The starting design is a 71-residue minibinder set against a disease resistance protein from Sesamum, of which the sequence here may be just one domain.

Target: MEKSPLPALASLPNLAELQLVDCYIGEELIFEAYSFKKLKNLVIEEFSQLHTIVIQGGAMPELKEMSLGKCPELRMFPRGIHNLAKVEKLSVYDMGKEFVARIRRNGEDQVMVGRIPVVHFQ

Starting binder: PPSTKKVRVRVRAEGGSGISPSLRAAARELVEILIDNTRSPRVRVEPELELDDPDWESLEVVVRELDEGEQ

Predicted structure:
């Protein structure tokens, strides 16, 4: 099993900003329930093998901004993105064609993204 | 172009006693994780801990592939 950086970071009680660049080679990244309670800003970039992000209930309850970029194998929005009740801005950049196409199709991902006040696509 | 892996965090400081033990422990664990996730035999790992002001601590762990001839 590929080691995720998230467990080491979850022990930090006042973690407010997190940027992860090419630091995980697994296919699934899980934000466990009730983790990262004070996190406000999250950037995930250049995870070359990442297929799925899972946000379990209660994770990142204070998150305001999230950026996802340069993750070529990621083809859908994070499962459980609706658990991020306070997200005000979502930035998505340099993603694969299937990720972009899924958003353009009238589907479940489009509904979840539509609940976020500011969404940037590049 | 060489591969660069990075974790950057910003933690609200717990009060004026310097870098927290928990952040130092996280830094050590992150170093191990990033080394395990690299496929290059020649890398430099550079943890950097600093206080931005009395209210914030920062950690940056960078794994950078070394060029031919670097030490």

The binder's first strand pairs with a target strand, making backbone hydrogen bonds from Lys6, Arg8, Arg10 and Arg12. Its Lys5 forms a salt bridge with target Asp22, and its Arg8 and Arg10 do so with target Glu17. Binder Val7 and Val9 touch target leucines, while the binder's first helix lays Leu23, Ala26 and Leu30 against the short target helix and neighboring loop.

Every structure and binding effect described here is predicted by computation, not measured. Each variant applies mutations to the running best binder, initially the starting design, and is compared with it.

## Variant 1

With S3T, L23A and A26V, the binder ranks far lower. In the helix, Val26 reaches target Ala8 as well as Leu12, but Ala23 nearly loses the hold that leucine had on target Leu12. In the binder's opening loop, Thr3 gives up serine's hydrogen bond to target Asp22. These losses may outweigh the added packing.

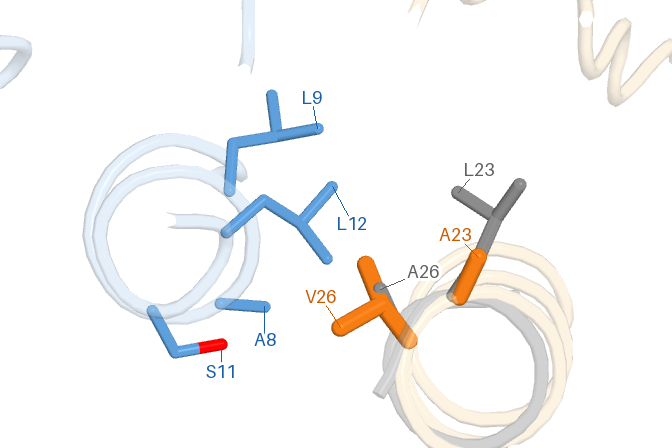
A26V and L23A near target Ala8 and Leu12, with old side chains gray, new ones orange and target residues blue. Here and below, any dashes link polar atoms that lie close in one sampled model; the text goes by what most predictions agree on, which may be fewer bonds.

## Variant 2

V9M, A26W and L34Y make binding much less likely, by the model. No reliable pose emerges. The original side chains touched target Leu15, Leu12 and Cys23 respectively, and all three replacements are larger, so crowding is a plausible cause.

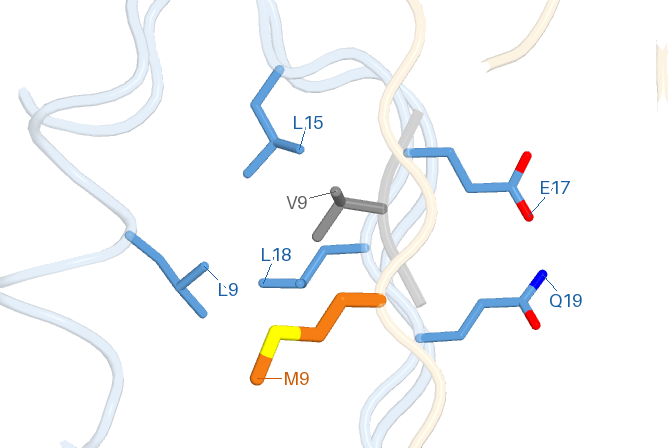
V9M beside target Leu9 and Leu15.

## Variant 3

Combining V9F, L34M and D36A ranks far lower. On the strand, Phe9 adds target Leu9 and Leu12 to valine's contact with Leu15, but binder Val7 loses target Leu9, suggesting that the ring displaces its neighbor. Met34 still touches target Cys23, while Ala36 cannot keep the salt bridge to target Lys3.

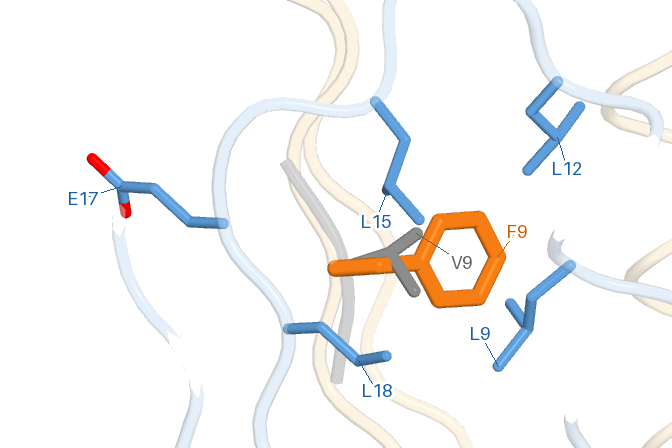
V9F among target Leu9, Leu12 and Leu15.

## Variant 4

The variant with K6R, S22A and N37Q is much less likely to bind, by the model. Arg6 loses the backbone pairing with target Val21. The longer Gln37 touches target Glu2, abandoning asparagine's hydrogen bond to target Cys23 and its packing on Ile25. Binder Asp36 also loses its salt bridge, while position 22 remains marginal. Both strand and helix seem to loosen.

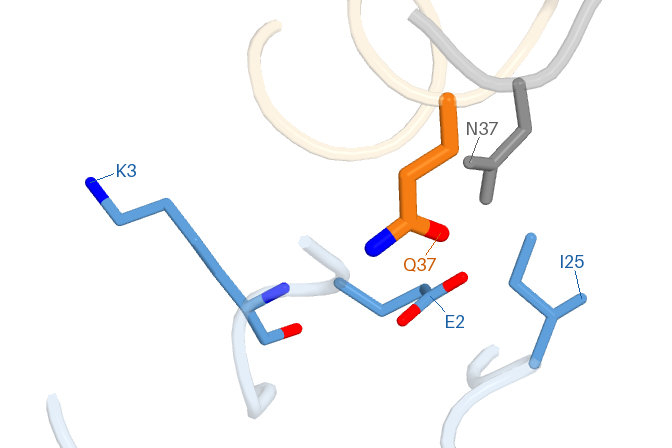
N37Q near target Glu2, Lys3 and Ile25, with the old binder laid onto the new pose.

## Variant 5

S3H, K6M and E14Q leave the ranking about level. His3 preserves the hydrogen bond to target Asp22. Met6 keeps the backbone pairing and lies against target Gln19 and Val21, so a positive charge appears dispensable here. Gln14 gains contact with target Asn14, but binder Val7 and Asn37 each lose some packing. The starting design remains the running best.

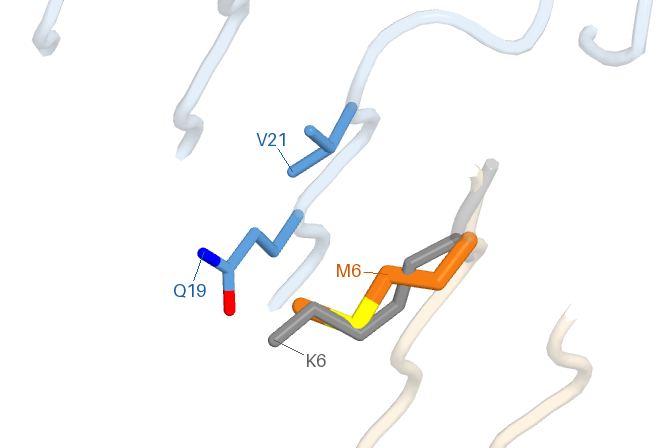
K6M beside target Gln19 and Val21.

## Variant 6

Introducing V7F, R8W and R12N sends the binder far down the ranking, with no dependable pose. All three lie on the pairing strand. Phenylalanine may be too large for valine's place among target Leu9, Leu20 and Cys23, and tryptophan cannot replace arginine's salt bridge to target Glu17.

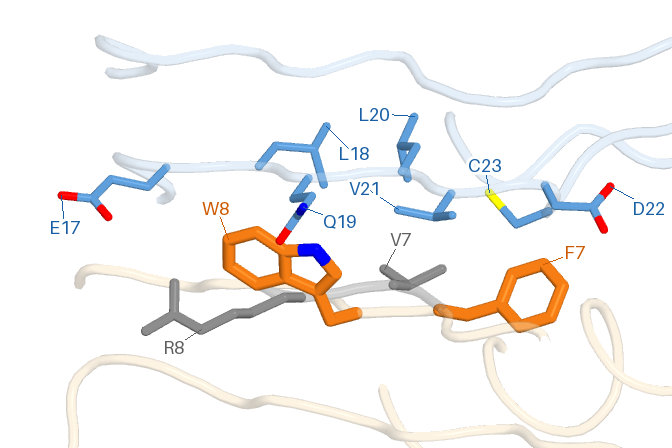
V7F and R8W along target Glu17 to Cys23, with the variant laid onto the earlier pose.

## Variant 7

K6M, L30W and D36Y together rank far lower, and the model cannot place the binder with confidence. K6M was tolerated in variant 5, which points toward the helix. Tryptophan may overfill Leu30's site among target Pro5, Ala8 and Leu9, and tyrosine removes the charge that paired with target Lys3.

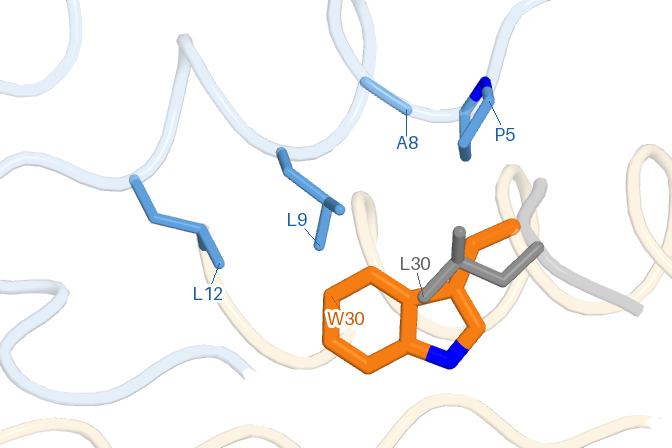
L30W beside target Pro5, Ala8 and Leu9.

## Variant 8

With K5R, V11A and E57Q, the binder is about as likely to bind, by the model. Arg5 retains the salt bridge to target Asp22, though not the hydrogen bond to its backbone. Ala11 only grazes target Asn14 and Leu15, where valine packed, so bulk there seems unnecessary. Position 57 makes no lasting contact either way. Nothing is carried forward.

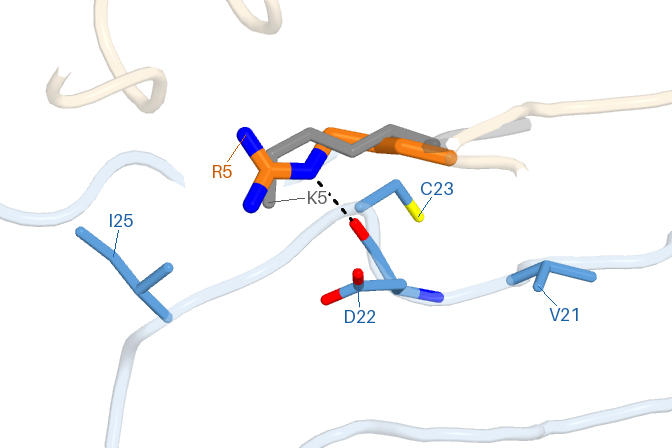
K5R beside target Asp22.

## Variant 9

T4E, R10K and L30Y rank far lower and yield no trustworthy pose. Lys10 keeps the charge that paired with target Glu17, but Glu4 puts an acid near target Asp22. Tyr30 brings a ring and a hydroxyl to leucine's nonpolar site. Either repulsion or poor fit could be responsible.

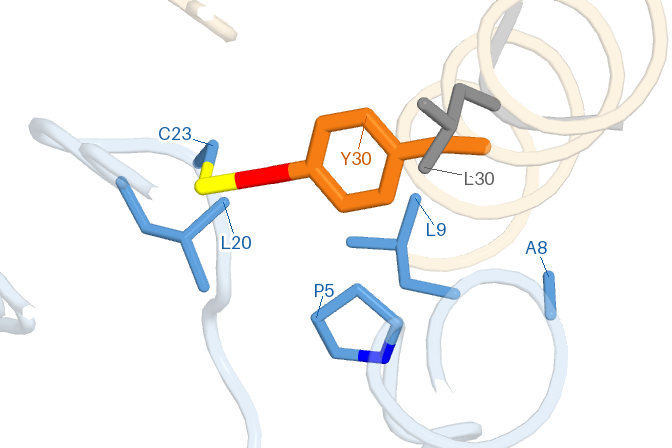
L30Y near target Pro5, Ala8 and Leu9.

## Variant 10

By the model, E14K, L30R and I33L make binding far less likely. The pose is again uncertain. Binder Glu14 hardly touched the target, and Leu33 remains hydrophobic where isoleucine met target Lys3. Arg30 is the likeliest cause, since burying a charge against target Pro5 and Leu9 would be costly.

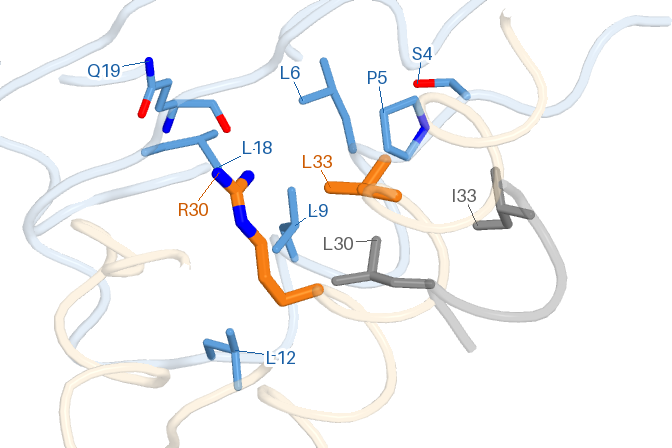
L30R and I33L near target Pro5 and Leu9, with the variant laid onto the earlier pose.

## Variant 11

E14D, A26V and R39K rank higher. Val26 spans target Ala8 and Leu12, as in variant 1, but now binder Leu23 is intact. Lys39, in a loop, packs against target Ile25, where arginine had no stable contact, and binder Lys5 adds target Cys23. Asp14 stays peripheral. The extra packing plausibly helps, though no single mutation can be credited. This becomes the running best, with all three carried forward.

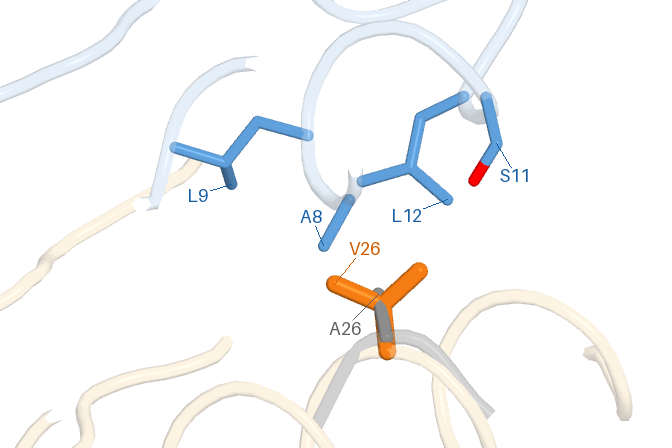
A26V beside target Ala8 and Leu12.

## Variant 12

Adding R8K, I35V and W56F makes little difference to the ranking. Lys8 keeps the backbone hydrogen bond to target Gln19, which needs no particular side chain. Position 35 stays out of contact, and Phe56 only brushes target Ala16, where tryptophan packed. These mutations are not kept.

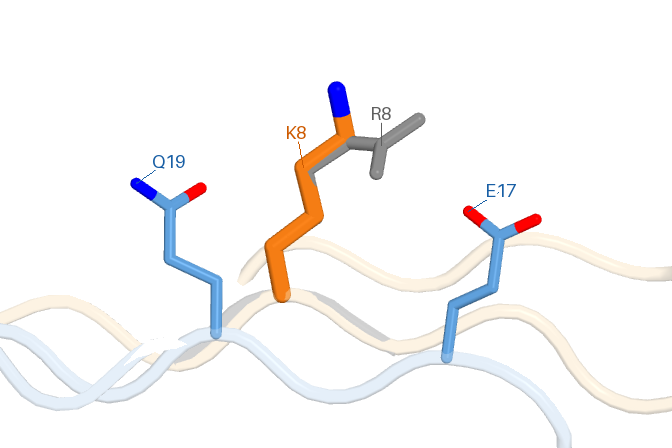
R8K beside target Glu17 and Gln19.

## Variant 13

The combination R10L, L30F and I33V ranks far lower, without a credible pose. Leu10 cannot form arginine's salt bridge to target Glu17, and Val33 shortens a side chain that touched target Lys3 and Pro5. Phe30 is nonpolar, so if it contributes, shape is the likely problem.

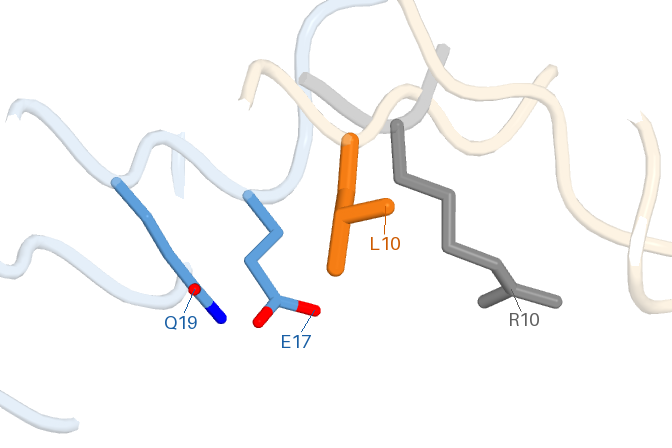
R10L beside target Glu17 and Gln19.

## Variant 14

K5R, V7L and D14E leave the modelled likelihood of binding essentially unchanged. Arg5 keeps the salt bridge to target Asp22. Leu7 touches target Asp22 and Cys23 but leaves Leu9 and Leu20, while the restored Glu14 makes a backbone hydrogen bond to target Asn14. Gains and losses may cancel, and variant 11 stays the running best.

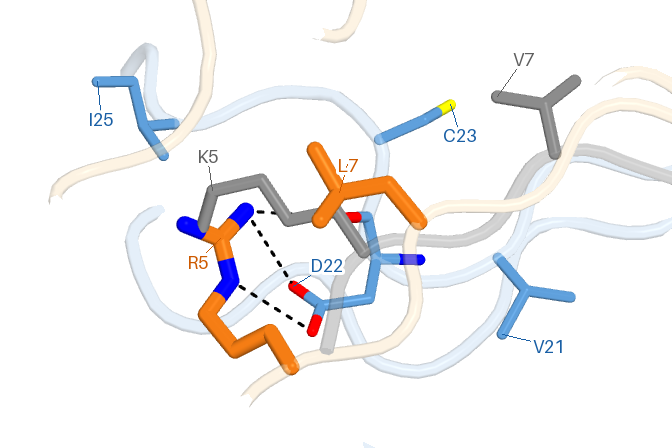
K5R and V7L near target Asp22 and Cys23, with the old binder laid onto the new pose.

## Variant 15

With L30V, N37D and K39R, the ranking drops steeply. Val30 scarcely reaches target Leu9 and loses Pro5, as does binder Ile33. Asp37 lacks asparagine's amide donor and loses the hydrogen bonds to the backbone of target Lys3 and Cys23. Arg39 lets go of target Ile25. All three sites lose contact, so the blame cannot be divided.

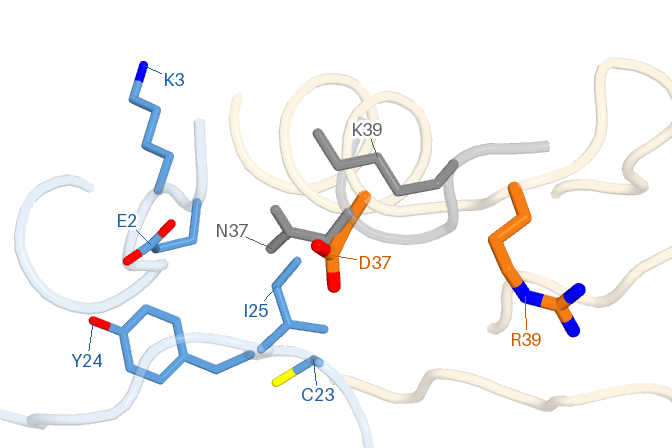
N37D and K39R near target Lys3, Cys23 and Ile25.

## Variant 16

A binder carrying K6E, L23E and I33V is far less likely to bind, by the model, which finds no convincing pose. Glu23 places a charge where leucine covered target Leu12. Glu6 replaces a lysine that lay on target Val21, along an already acidic target strand, and Val33 may fall short of target Pro5.

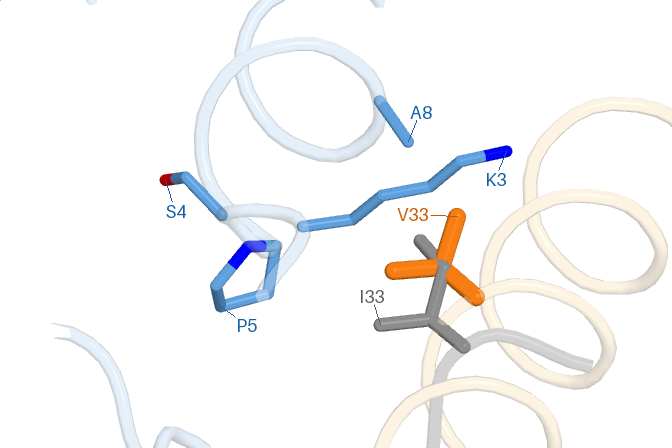
I33V near target Lys3 and Pro5.

## Variant 17

R8M, L30K and K39R also rank far lower, leaving the pose unresolved. Met8 could in principle keep the backbone bond to target Gln19, but Lys30 brings a charge to target Pro5 and Leu9. Arg39 restores a residue that previously missed target Ile25. Position 30 is again the main suspect.

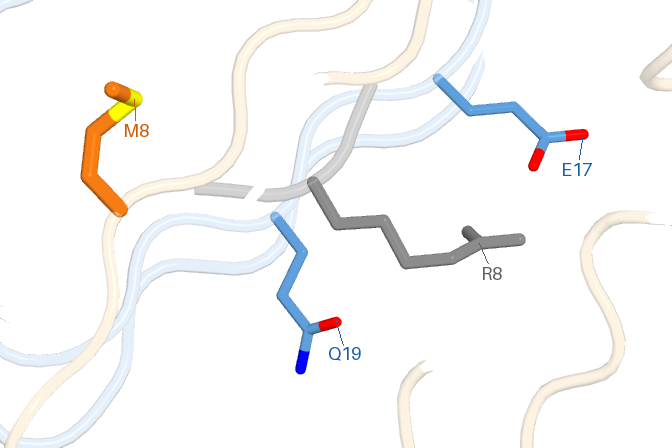
R8M beside target Glu17 and Gln19, with the variant laid onto the earlier pose.

## Variant 18

K5N, K6V and V11Y rank lower. Asn5 keeps the hydrogen bond to target Asp22's backbone but cannot form the salt bridge. Val6 pairs with target Val21 without packing on it. Tyr11 spreads across target Leu12 to Leu15, yet binder Arg10 loses its salt bridge and Asn37 loses contacts. The broader aromatic contact apparently does not compensate.

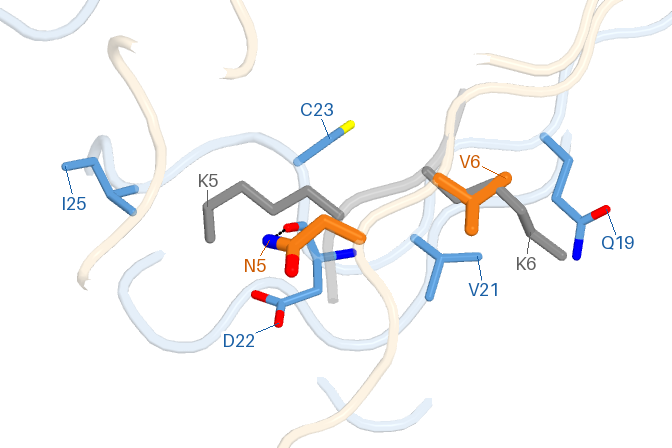
K5N and K6V beside target Val21 and Asp22.

## Variant 19

T4I, V7I and A13R make binding more likely, by the model. Ile7 keeps valine's contacts with target Leu9, Leu20 and Cys23 and adds Pro5. Ile4 remains marginal, and Arg13 makes no persistent contact. Binder Asn37 shifts a hydrogen bond from target Cys23 to Ile25 and packs on Tyr24. Better filling at position 7 is a reasonable but untested explanation. All three mutations are kept.

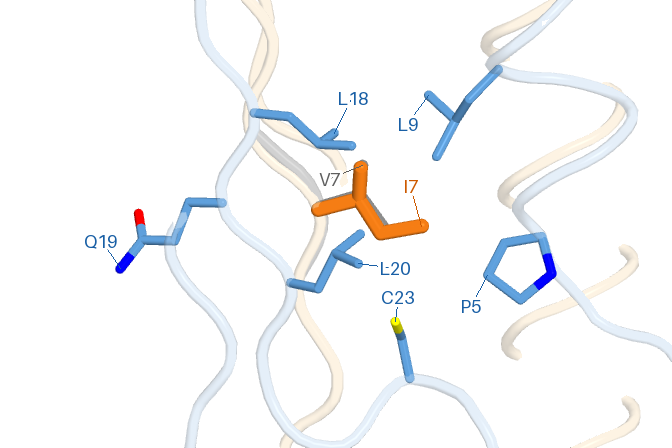
V7I among target Pro5, Leu9, Leu20 and Cys23.

## What the predictions favor

Variant 19 is the best overall. It ranks above the start, has a confidently predicted interface, and carries T4I, V7I, A13R, E14D, A26V and R39K.

Final binder: PPSIKKIRVRVRRDGGSGISPSLRAVARELVEILIDNTKSPRVRVEPELELDDPDWESLEVVVRELDEGEQ

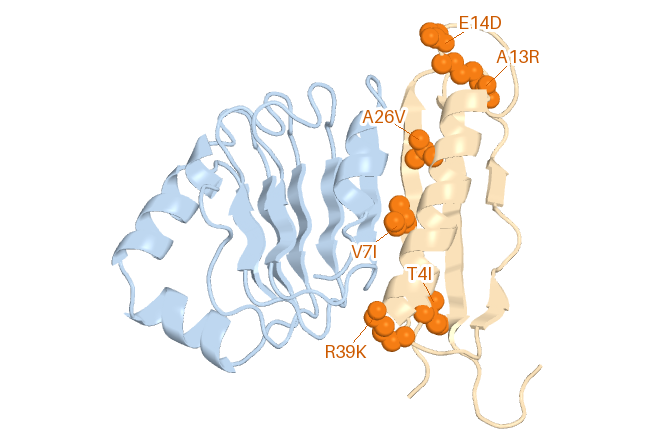
The final complex, with the target pale blue, the binder pale orange and side chains that differ from the start as orange spheres.

Because mutations always came in groups, preferences at single positions are inferences. The predictions favor a binder strand whose backbone pairs with the target's through positions 6, 8, 10 and 11's neighborhood, with lysine or arginine at 5 facing target Asp22. Its nonpolar side chains should be compact and branched: isoleucine or valine at 7, and valine at 9.

On the binder helix, they favor Leu23 and Val26 over target Leu12, and Leu30 against target Pro5 and Leu9, with Ile33 and Leu34 alongside. Binder Asn37 supplies hydrogen bonds to the target backbone, and Lys39 reaches target Ile25 and, in the final design, forms a salt bridge with Glu2.

The changes to avoid are large side chains at binder positions 7 and 9, shortening or charging Leu23, and replacing Asn37. Above all, the predictions favor keeping Leu30: every variant that made it aromatic, charged or smaller ranks far lower.